The site on bacterial rubredoxin, a small iron-binding protein, posed a problem of mixed chemistry. A binder had to cover nonpolar side chains, accommodate a charged arginine and satisfy exposed backbone groups along a strand and the chain's tail.

Target sequence: MAHPEEMYRCQTVNCGYVYDPDRGDRKGKIPKGTAFEDLPDDWKCPICGASKKAFRPLAGPGSVG

Starting nanobody sequence: QVQLVESGGGLVQAGGSLRLSCAASGFTFDRGLYRWYRQAPGKEREWVAAIDASYNNTYYADSVKGRFTISRDNAKNTVYLQMNSLKPEDTAVYYCNVIEYDYGPLAKEYWGQGTQVTVSA

Computed backbone of the complex, before any changes:
């Protein structure tokens, strides 16, 4: 598990997918070790299809839930 | 059923202290975070502090470091926020939150009802 400031959760209602850099995103072909900030601008939530703008960190500045 | 109940809020003068409690029932967490958020009127909810369920690592917002301490009592399934050197800027409704992740992509999140903290100038 990555540091909670490095983990991001989709804020879309009824989604809640958590991006963990230590796991990457197999569906989106994102290798392990990829920081959320380094995800392509067109990367989408693998669960609901929301853009990166729908994501907030689990802890730290900008965390809301 | 999962339930989080905050307590310990109140009115206090600047420079004072309060201890918030978050009593958890209906679950046992070995993975995830206990988090404190706060929301002042007209502002976006902001993160204050977190404690890791597995390793008890603690994390703090810059605005509260050195003044606030998060801790757990596993026997009581309770999380605390000790708030010292309170400032009027700390006035907000404080919410306890738990996010449980089992290393799957979907997390379960739970919120308490909130407890009001008011710090008079």
């Amino acid at each position: 598990m990555a540091h909670p400031e490095e983990m991001y959760r989709c804020q879309t209602v009824n989604c809640g997918y958590v991006y963990d850099p230590d796991r990457g995103d197999r569906k989106g072909k994102i290798p392990k070790g990829t920081a959320f900030e380094d995800l392509p601008d067109d990367w989408k939530c693998p669960i609901c299809g929301a853009s990166k703008k729908a994501f907030r960190p689990l802890a730290g500045p900008g965390s809301v839930g | 059923q999962v339930q989080l109940v905050e307590s310990g809020g109140g009115l206090v003068q600047a420079g004072g202290s309060l201890r918030l409690s978050c009593a958890a029932s209906g679950f046992t967490f070995d993975r995830g975070l206990y988090r404190w958020y706060r929301q002042a009127p007209g502002k976006e909810r902001e993160w204050v502090a977190a404690i890791d369920a597995s390793y008890n690592n603690t994390y703090y917002a810059d605005s509260v470091k050195g003044r606030f301490t998060i801790s757990r009592d596993n026997a009581k399934n309770t999380v605390y926020l000790q708030m010292n050197s309170l400032k009027p800027e700390d006035t907000a409704v404080y919410y306890c939150n738990v996010i449980e992740y089992d290393y799957g992509p979907l997390a379960k999140e739970y919120w308490g009802q909130g407890t009001q903290v008011t710090v008079s100038a």

All structures and binding outcomes were computed, and none was measured. Numbering is sequential along each chain and follows no antibody scheme. Each step edited the nanobody and was compared with the incumbent, the best design up to that point.

Initially, the binder's CDR3 lay across target M1, M7, R9, Y17, V18, I47 and L58. CDR1 and CDR2 met target P4, while CDR1 and framework residues held the tail from target L58 to G65.

In step 1, L33Y+P105A was a predicted loss for binding. In CDR1, Y33 kept leucine's contacts with target P4 and L58, added M1 and M7, and hydrogen-bonded to the A2 backbone. In CDR3, A105 preserved proline's contacts with target Y17 and V18. Binder Y101 lost target L58, possibly displaced by the new ring, but the edits' effects could not be separated.

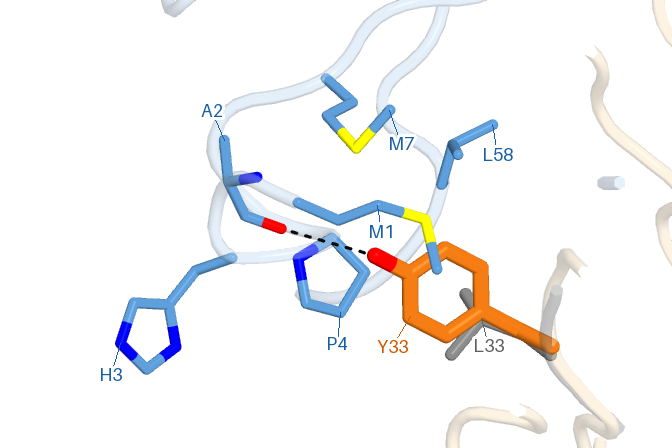
L33Y is shown with target M1, A2, P4, M7 and L58, the old side chain gray, the new one orange and target residues blue. These views use one predicted model apiece and draw its polar contacts as dashes; only those that persist from model to model count as bonds in the text.

In step 2, the I99L variant was predicted to bind better and became the incumbent. In CDR3, isoleucine had touched only target R9, whereas leucine also reached L58. Moving the branch outward probably improved the nonpolar fit. An unfavorable approach between binder R35 and target R9, both positive, also disappeared.

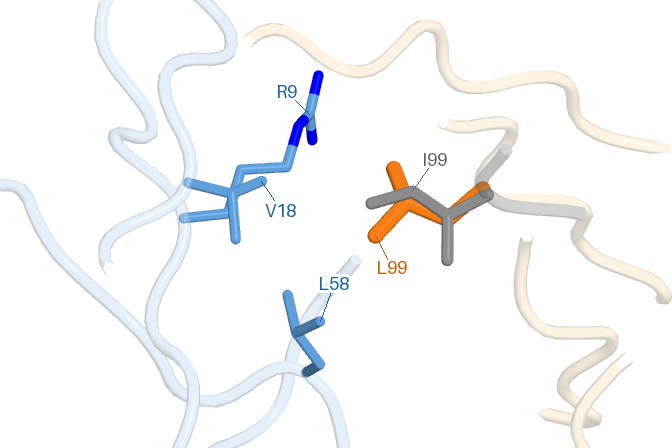
I99L is shown with target R9, V18 and L58.

In step 3, Y101W+L106I, both in CDR3, seemed to help predicted binding and was carried forward. Y101 had by then touched only target M1, while the broader indole also covered nonpolar V18 and L58. I106 retained target I47 and exchanged Y17 for G16. The binder's A107 backbone gained a hydrogen bond to target R9, and its Y59 reached target H3. The gain belonged to the pair.

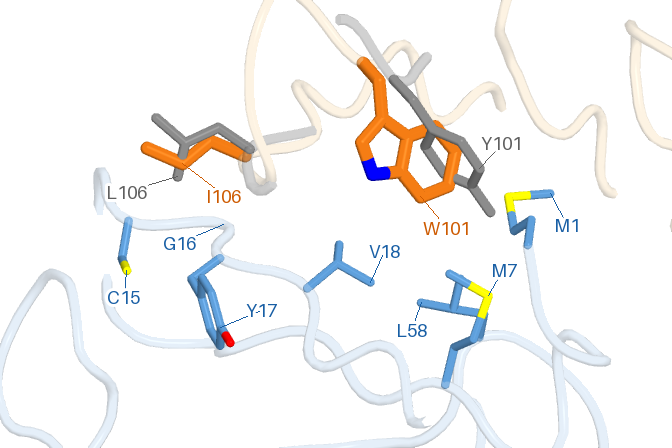
Y101W+L106I is shown with target M1, M7, G16, Y17, V18 and L58.

In step 4, A107L was a large predicted loss. This CDR3 position kept its backbone hydrogen bonds to target R9 and G16, and leucine added contact with V18. However, binder W101 lost target V18 and L58, suggesting that the longer side chain competed for the indole's space.

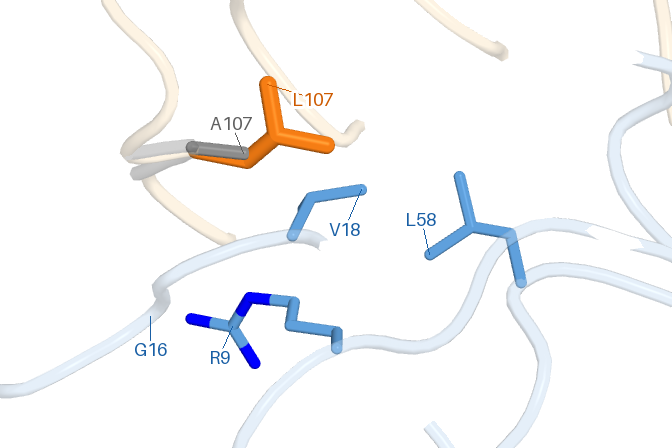
A107L is shown with target R9, G16, V18 and L58.

In step 5, the L99F+E109P interface was predicted to bind far worse. No reliable pose emerged, so the new contacts were unknown. The edits replaced the leucine against target R9 and L58 and the CDR3 glutamate salt-bridged to R9. Ring bulk or proline's backbone constraint could have been responsible.

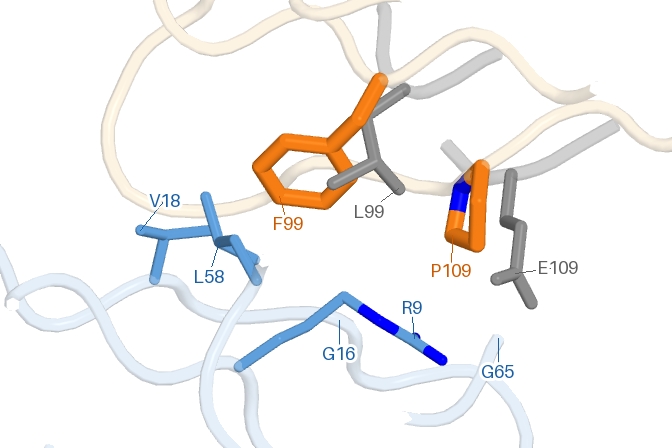
L99F+E109P is shown with target R9, G16, V18, L58 and G65.

In step 6, K108G+E109M seemed not to matter for predicted binding and was not retained. CDR3 position 108 only grazed target R9 as either residue. M109 gave up the salt bridge but lay against target R9 and G65, so nonpolar contact may have compensated.

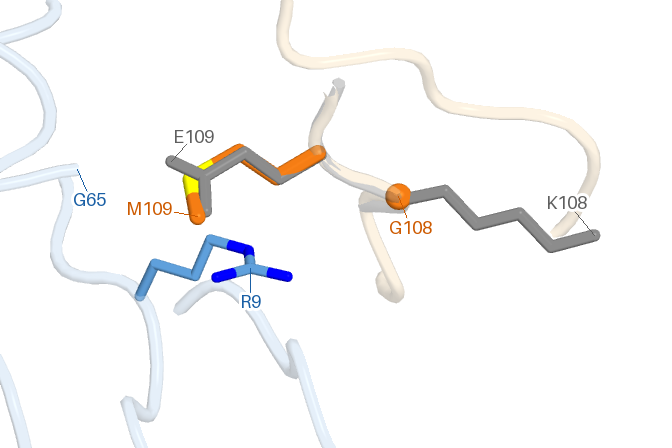
K108G+E109M is shown with target R9 and G65.

In step 7, L99Y was a heavy loss for computed binding. Tyrosine touched target R9 and L58, as leucine had, so the contacts did not explain the result. A rigid, hydroxyl-bearing ring may have fitted this space poorly.

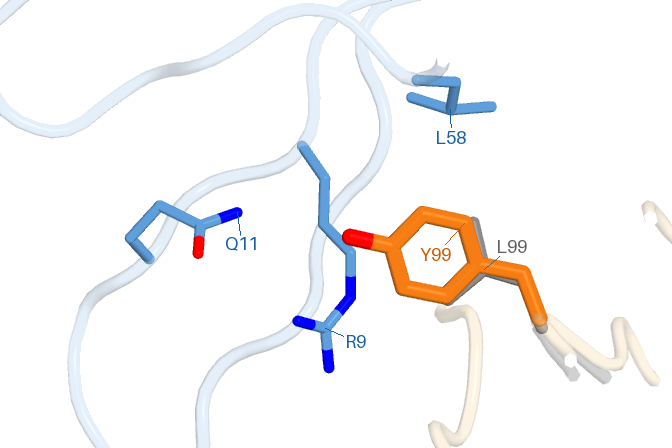
L99Y is shown with target R9, Q11 and L58.

In step 8, the L99I+P105Y variant was predicted to bind far worse. I99 lost target L58 and scarcely reached R9, consistent with step 2. Y105 kept proline's contacts and added target R23. At the tail, binder Y37 and R45 lost hydrogen bonds to the target G65 and V64 backbone, respectively, although Y37 gained one to the S63 backbone. Either edit could have contributed.

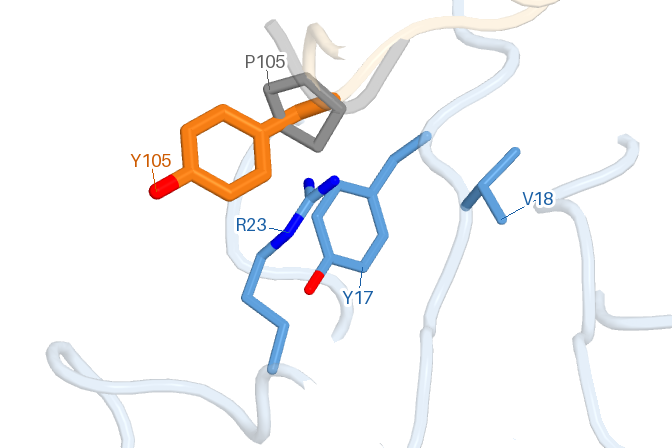
P105Y is shown with target Y17, V18 and R23.

In step 9, R35E seemed to hurt predicted binding severely. The CDR1 arginine had hydrogen-bonded to the target L58 backbone and rested against G65. Glutamate, shorter and unable to donate to a carbonyl, only brushed target L58, A59 and S63. Binder A107 also lost its bond to target R9. Reach and hydrogen-bond donation appeared to matter more than a charge opposite to that of R9.

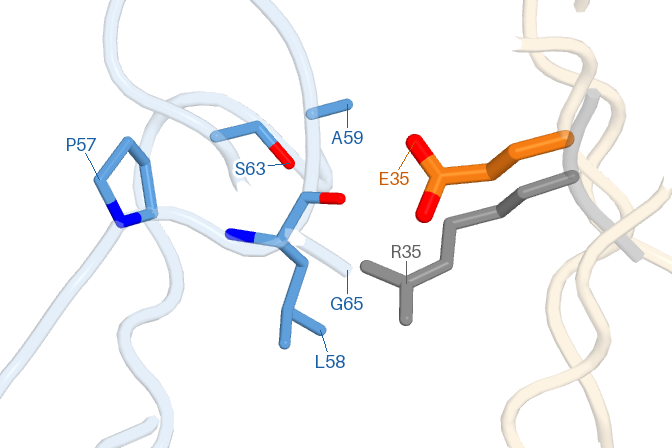
R35E is shown with target P57, L58, A59, S63 and G65.

In step 10, L99P was a large predicted loss, and the variant could not be placed confidently. Proline probably lacked leucine's reach toward target R9 and L58 and may have distorted the base of CDR3.

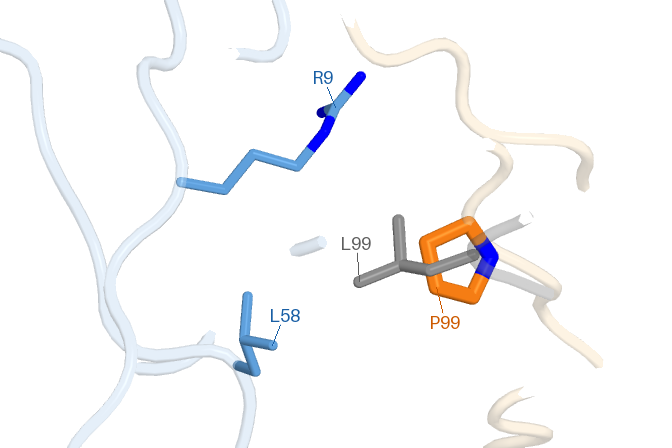
L99P, laid onto the earlier design's pose, is shown with target R9 and L58.

In step 11, the W101Y+A107Q interface was expected to bind much worse. Y101 kept target M1 but lost V18 and L58. Q107 preserved the backbone bonds and touched target V18, as leucine had in step 4. Both variants thus combined a larger residue at 107 with reduced coverage by 101, although here neither edit was isolated.

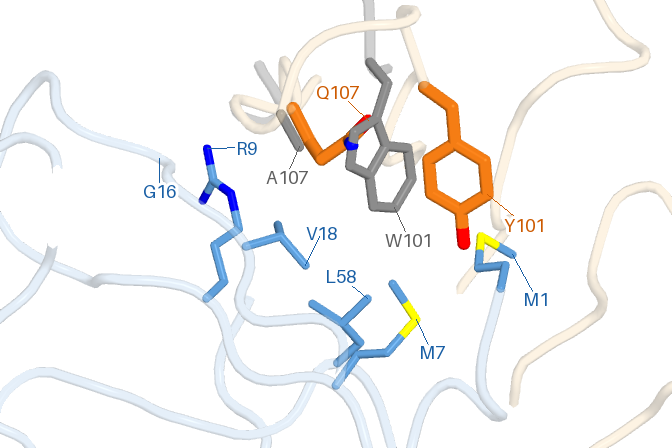
W101Y+A107Q is shown with target M1, M7, R9, G16, V18 and L58.

In step 12, L33V+Y59Q seemed to hurt computed binding greatly and gave no dependable pose. L33 had covered target P4 and L58, and Y59, in CDR2, had covered H3 and P4. A shorter aliphatic residue and a polar amide may together have left target P4 poorly enclosed.

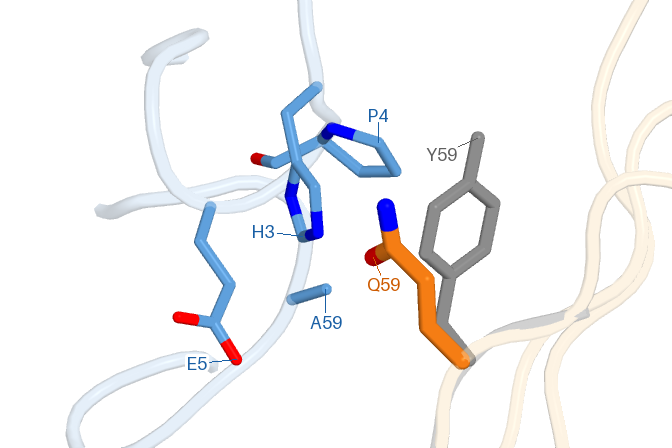
Y59Q, laid onto the earlier design's pose, is shown with target H3, P4, E5 and A59.

In step 13, R35S+A107N was a major predicted loss. The pose shifted, and S35 made no persistent target contact. N107 exchanged the bonds to target R9 and G16 for one to the V18 backbone. Binder Y37 left target S63 and bonded to R9 and the L58 backbone. Disturbing both anchors at once plausibly let the binder slide.

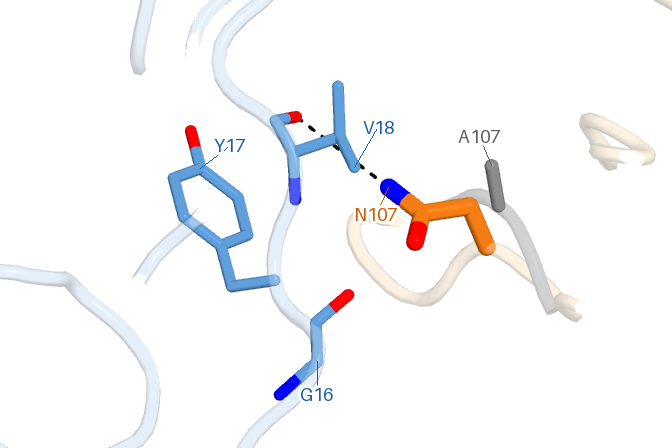
A107N is shown with target G16, Y17 and V18, the old binder laid onto the new pose.

In step 14, the R35Y variant was predicted to bind far worse, and no trustworthy pose was obtained. Tyrosine can donate a hydrogen bond, but its stiff ring presumably could not follow arginine's path to the target L58 backbone and G65.

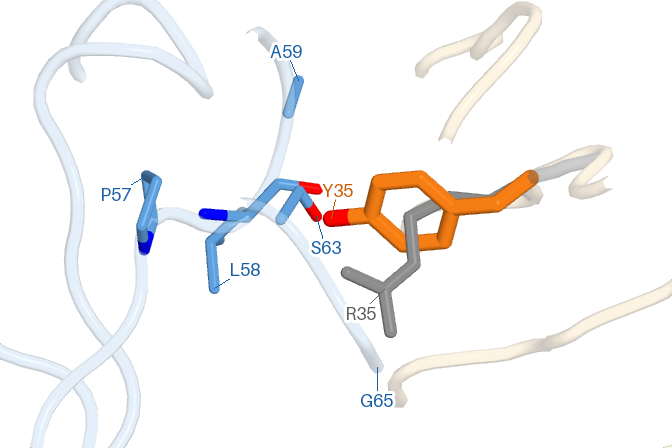
R35Y, laid onto the earlier design's pose, is shown with target P57, L58, A59, S63 and G65.

In step 15, Y59M+P105Y seemed to hurt predicted binding sharply. M59 retained target P4 but lost H3, while Y105 merely reproduced proline's contacts with target Y17 and V18. Binder Y37 and W111 both lost their packing against target G65. As in step 8, tyrosine at 105 accompanied a loosened tail, but it was never tested alone.

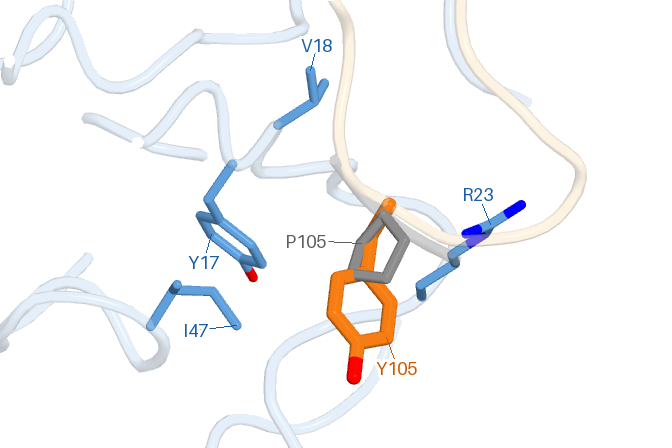
P105Y is shown with target Y17, V18, R23 and I47.

In step 16, L33Y alone was a loss for modelled binding, echoing step 1. Tyrosine again added target M1 and M7 to P4 and L58. The broader contact did not account for the decline, which may have reflected the cost of a bulky, polar ring among nonpolar side chains.

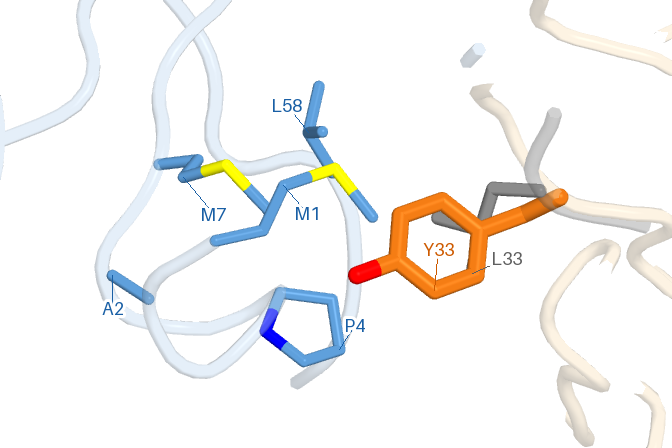
L33Y is shown with target M1, A2, P4, M7 and L58.

In step 17, the Y59G interface was predicted to bind worse. Glycine made no lasting contact where the ring had covered target H3 and P4. This isolated edit indicated that the tyrosine contributed useful packing against the N-terminal segment.

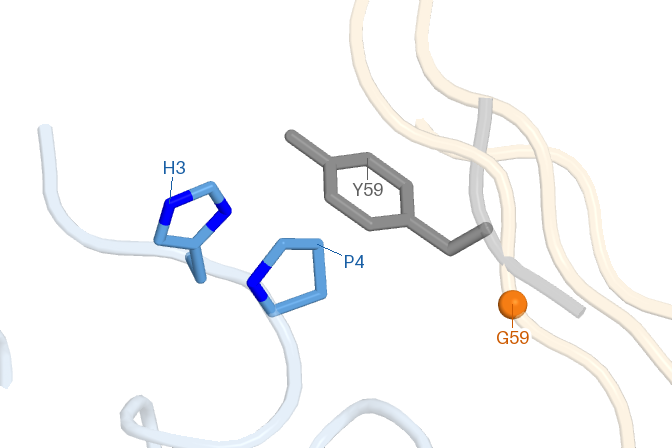
Y59G is shown with target H3 and P4.

In step 18, E109M alone seemed to make no difference to predicted binding and was not adopted. Methionine kept target G65 and replaced the R9 salt bridge with side-chain packing. Together with step 6, this suggested that the charge was dispensable when another long side chain took its place.

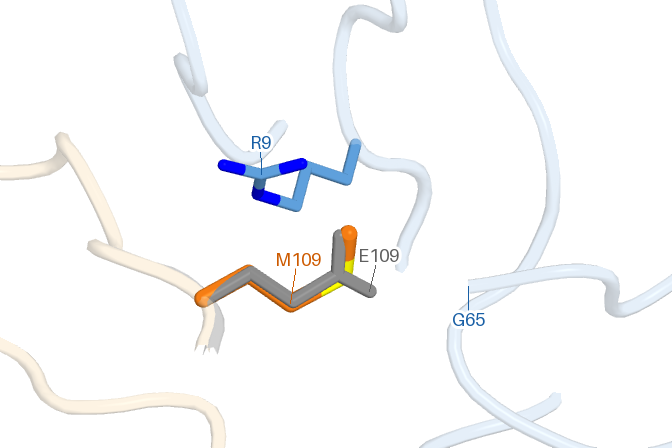
E109M is shown with target R9 and G65.

In step 19, I106Y was a large predicted loss. Tyrosine kept target I47 but exchanged G16 for Y17. The original leucine had touched the same residues as this tyrosine, so the contacts alone offered little explanation. The ring may have been too bulky for this edge of the site.

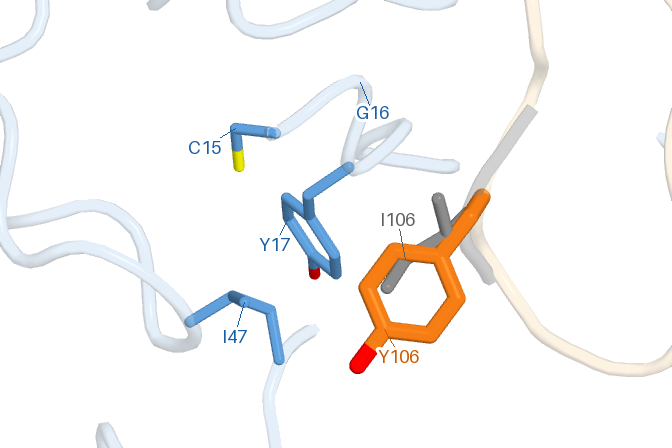
I106Y is shown with target C15, G16, Y17 and I47.

The best design overall came from step 3 and carried I99L+Y101W+L106I. It had a confidently modelled interface and was predicted to bind far better than the starting nanobody.

Final sequence: QVQLVESGGGLVQAGGSLRLSCAASGFTFDRGLYRWYRQAPGKEREWVAAIDASYNNTYYADSVKGRFTISRDNAKNTVYLQMNSLKPEDTAVYYCNVLEWDYGPIAKEYWGQGTQVTVSA

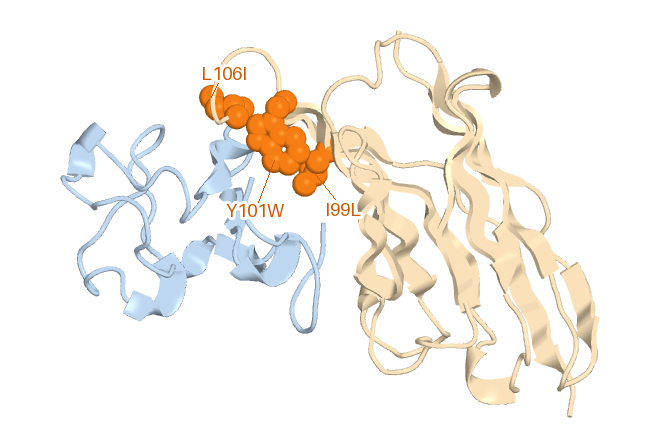
The whole final complex is shown with the target pale blue, the binder pale orange and the side chains that differ from the start as orange spheres.

For this target, the predictions favored closely fitted nonpolar side chains around a set of backbone hydrogen bonds. In CDR3, they favored leucine at 99 against target R9 and L58 and, as a pair, tryptophan at 101 over target M1, V18 and L58 with isoleucine at 106 beside target G16 and I47. A small alanine at 107 left room for the indole while the backbone at 105 and 107 bonded to target V18 and G16. Binder L33 and Y59 were preferred around target P4, and the long, flexible donor R35 at the target L58 backbone. Framework Y37, R45, W47 and W111 held the tail but were never varied. Position 109 accepted glutamate or methionine.

The predictions argued against tyrosine at 33, 35, 99 or 106, proline at 99, glutamate at 35, glycine at 59 and larger residues at 107. Extra contact did not by itself improve predicted binding, particularly when it came at the expense of packing over target L58 or of the hold on the tail.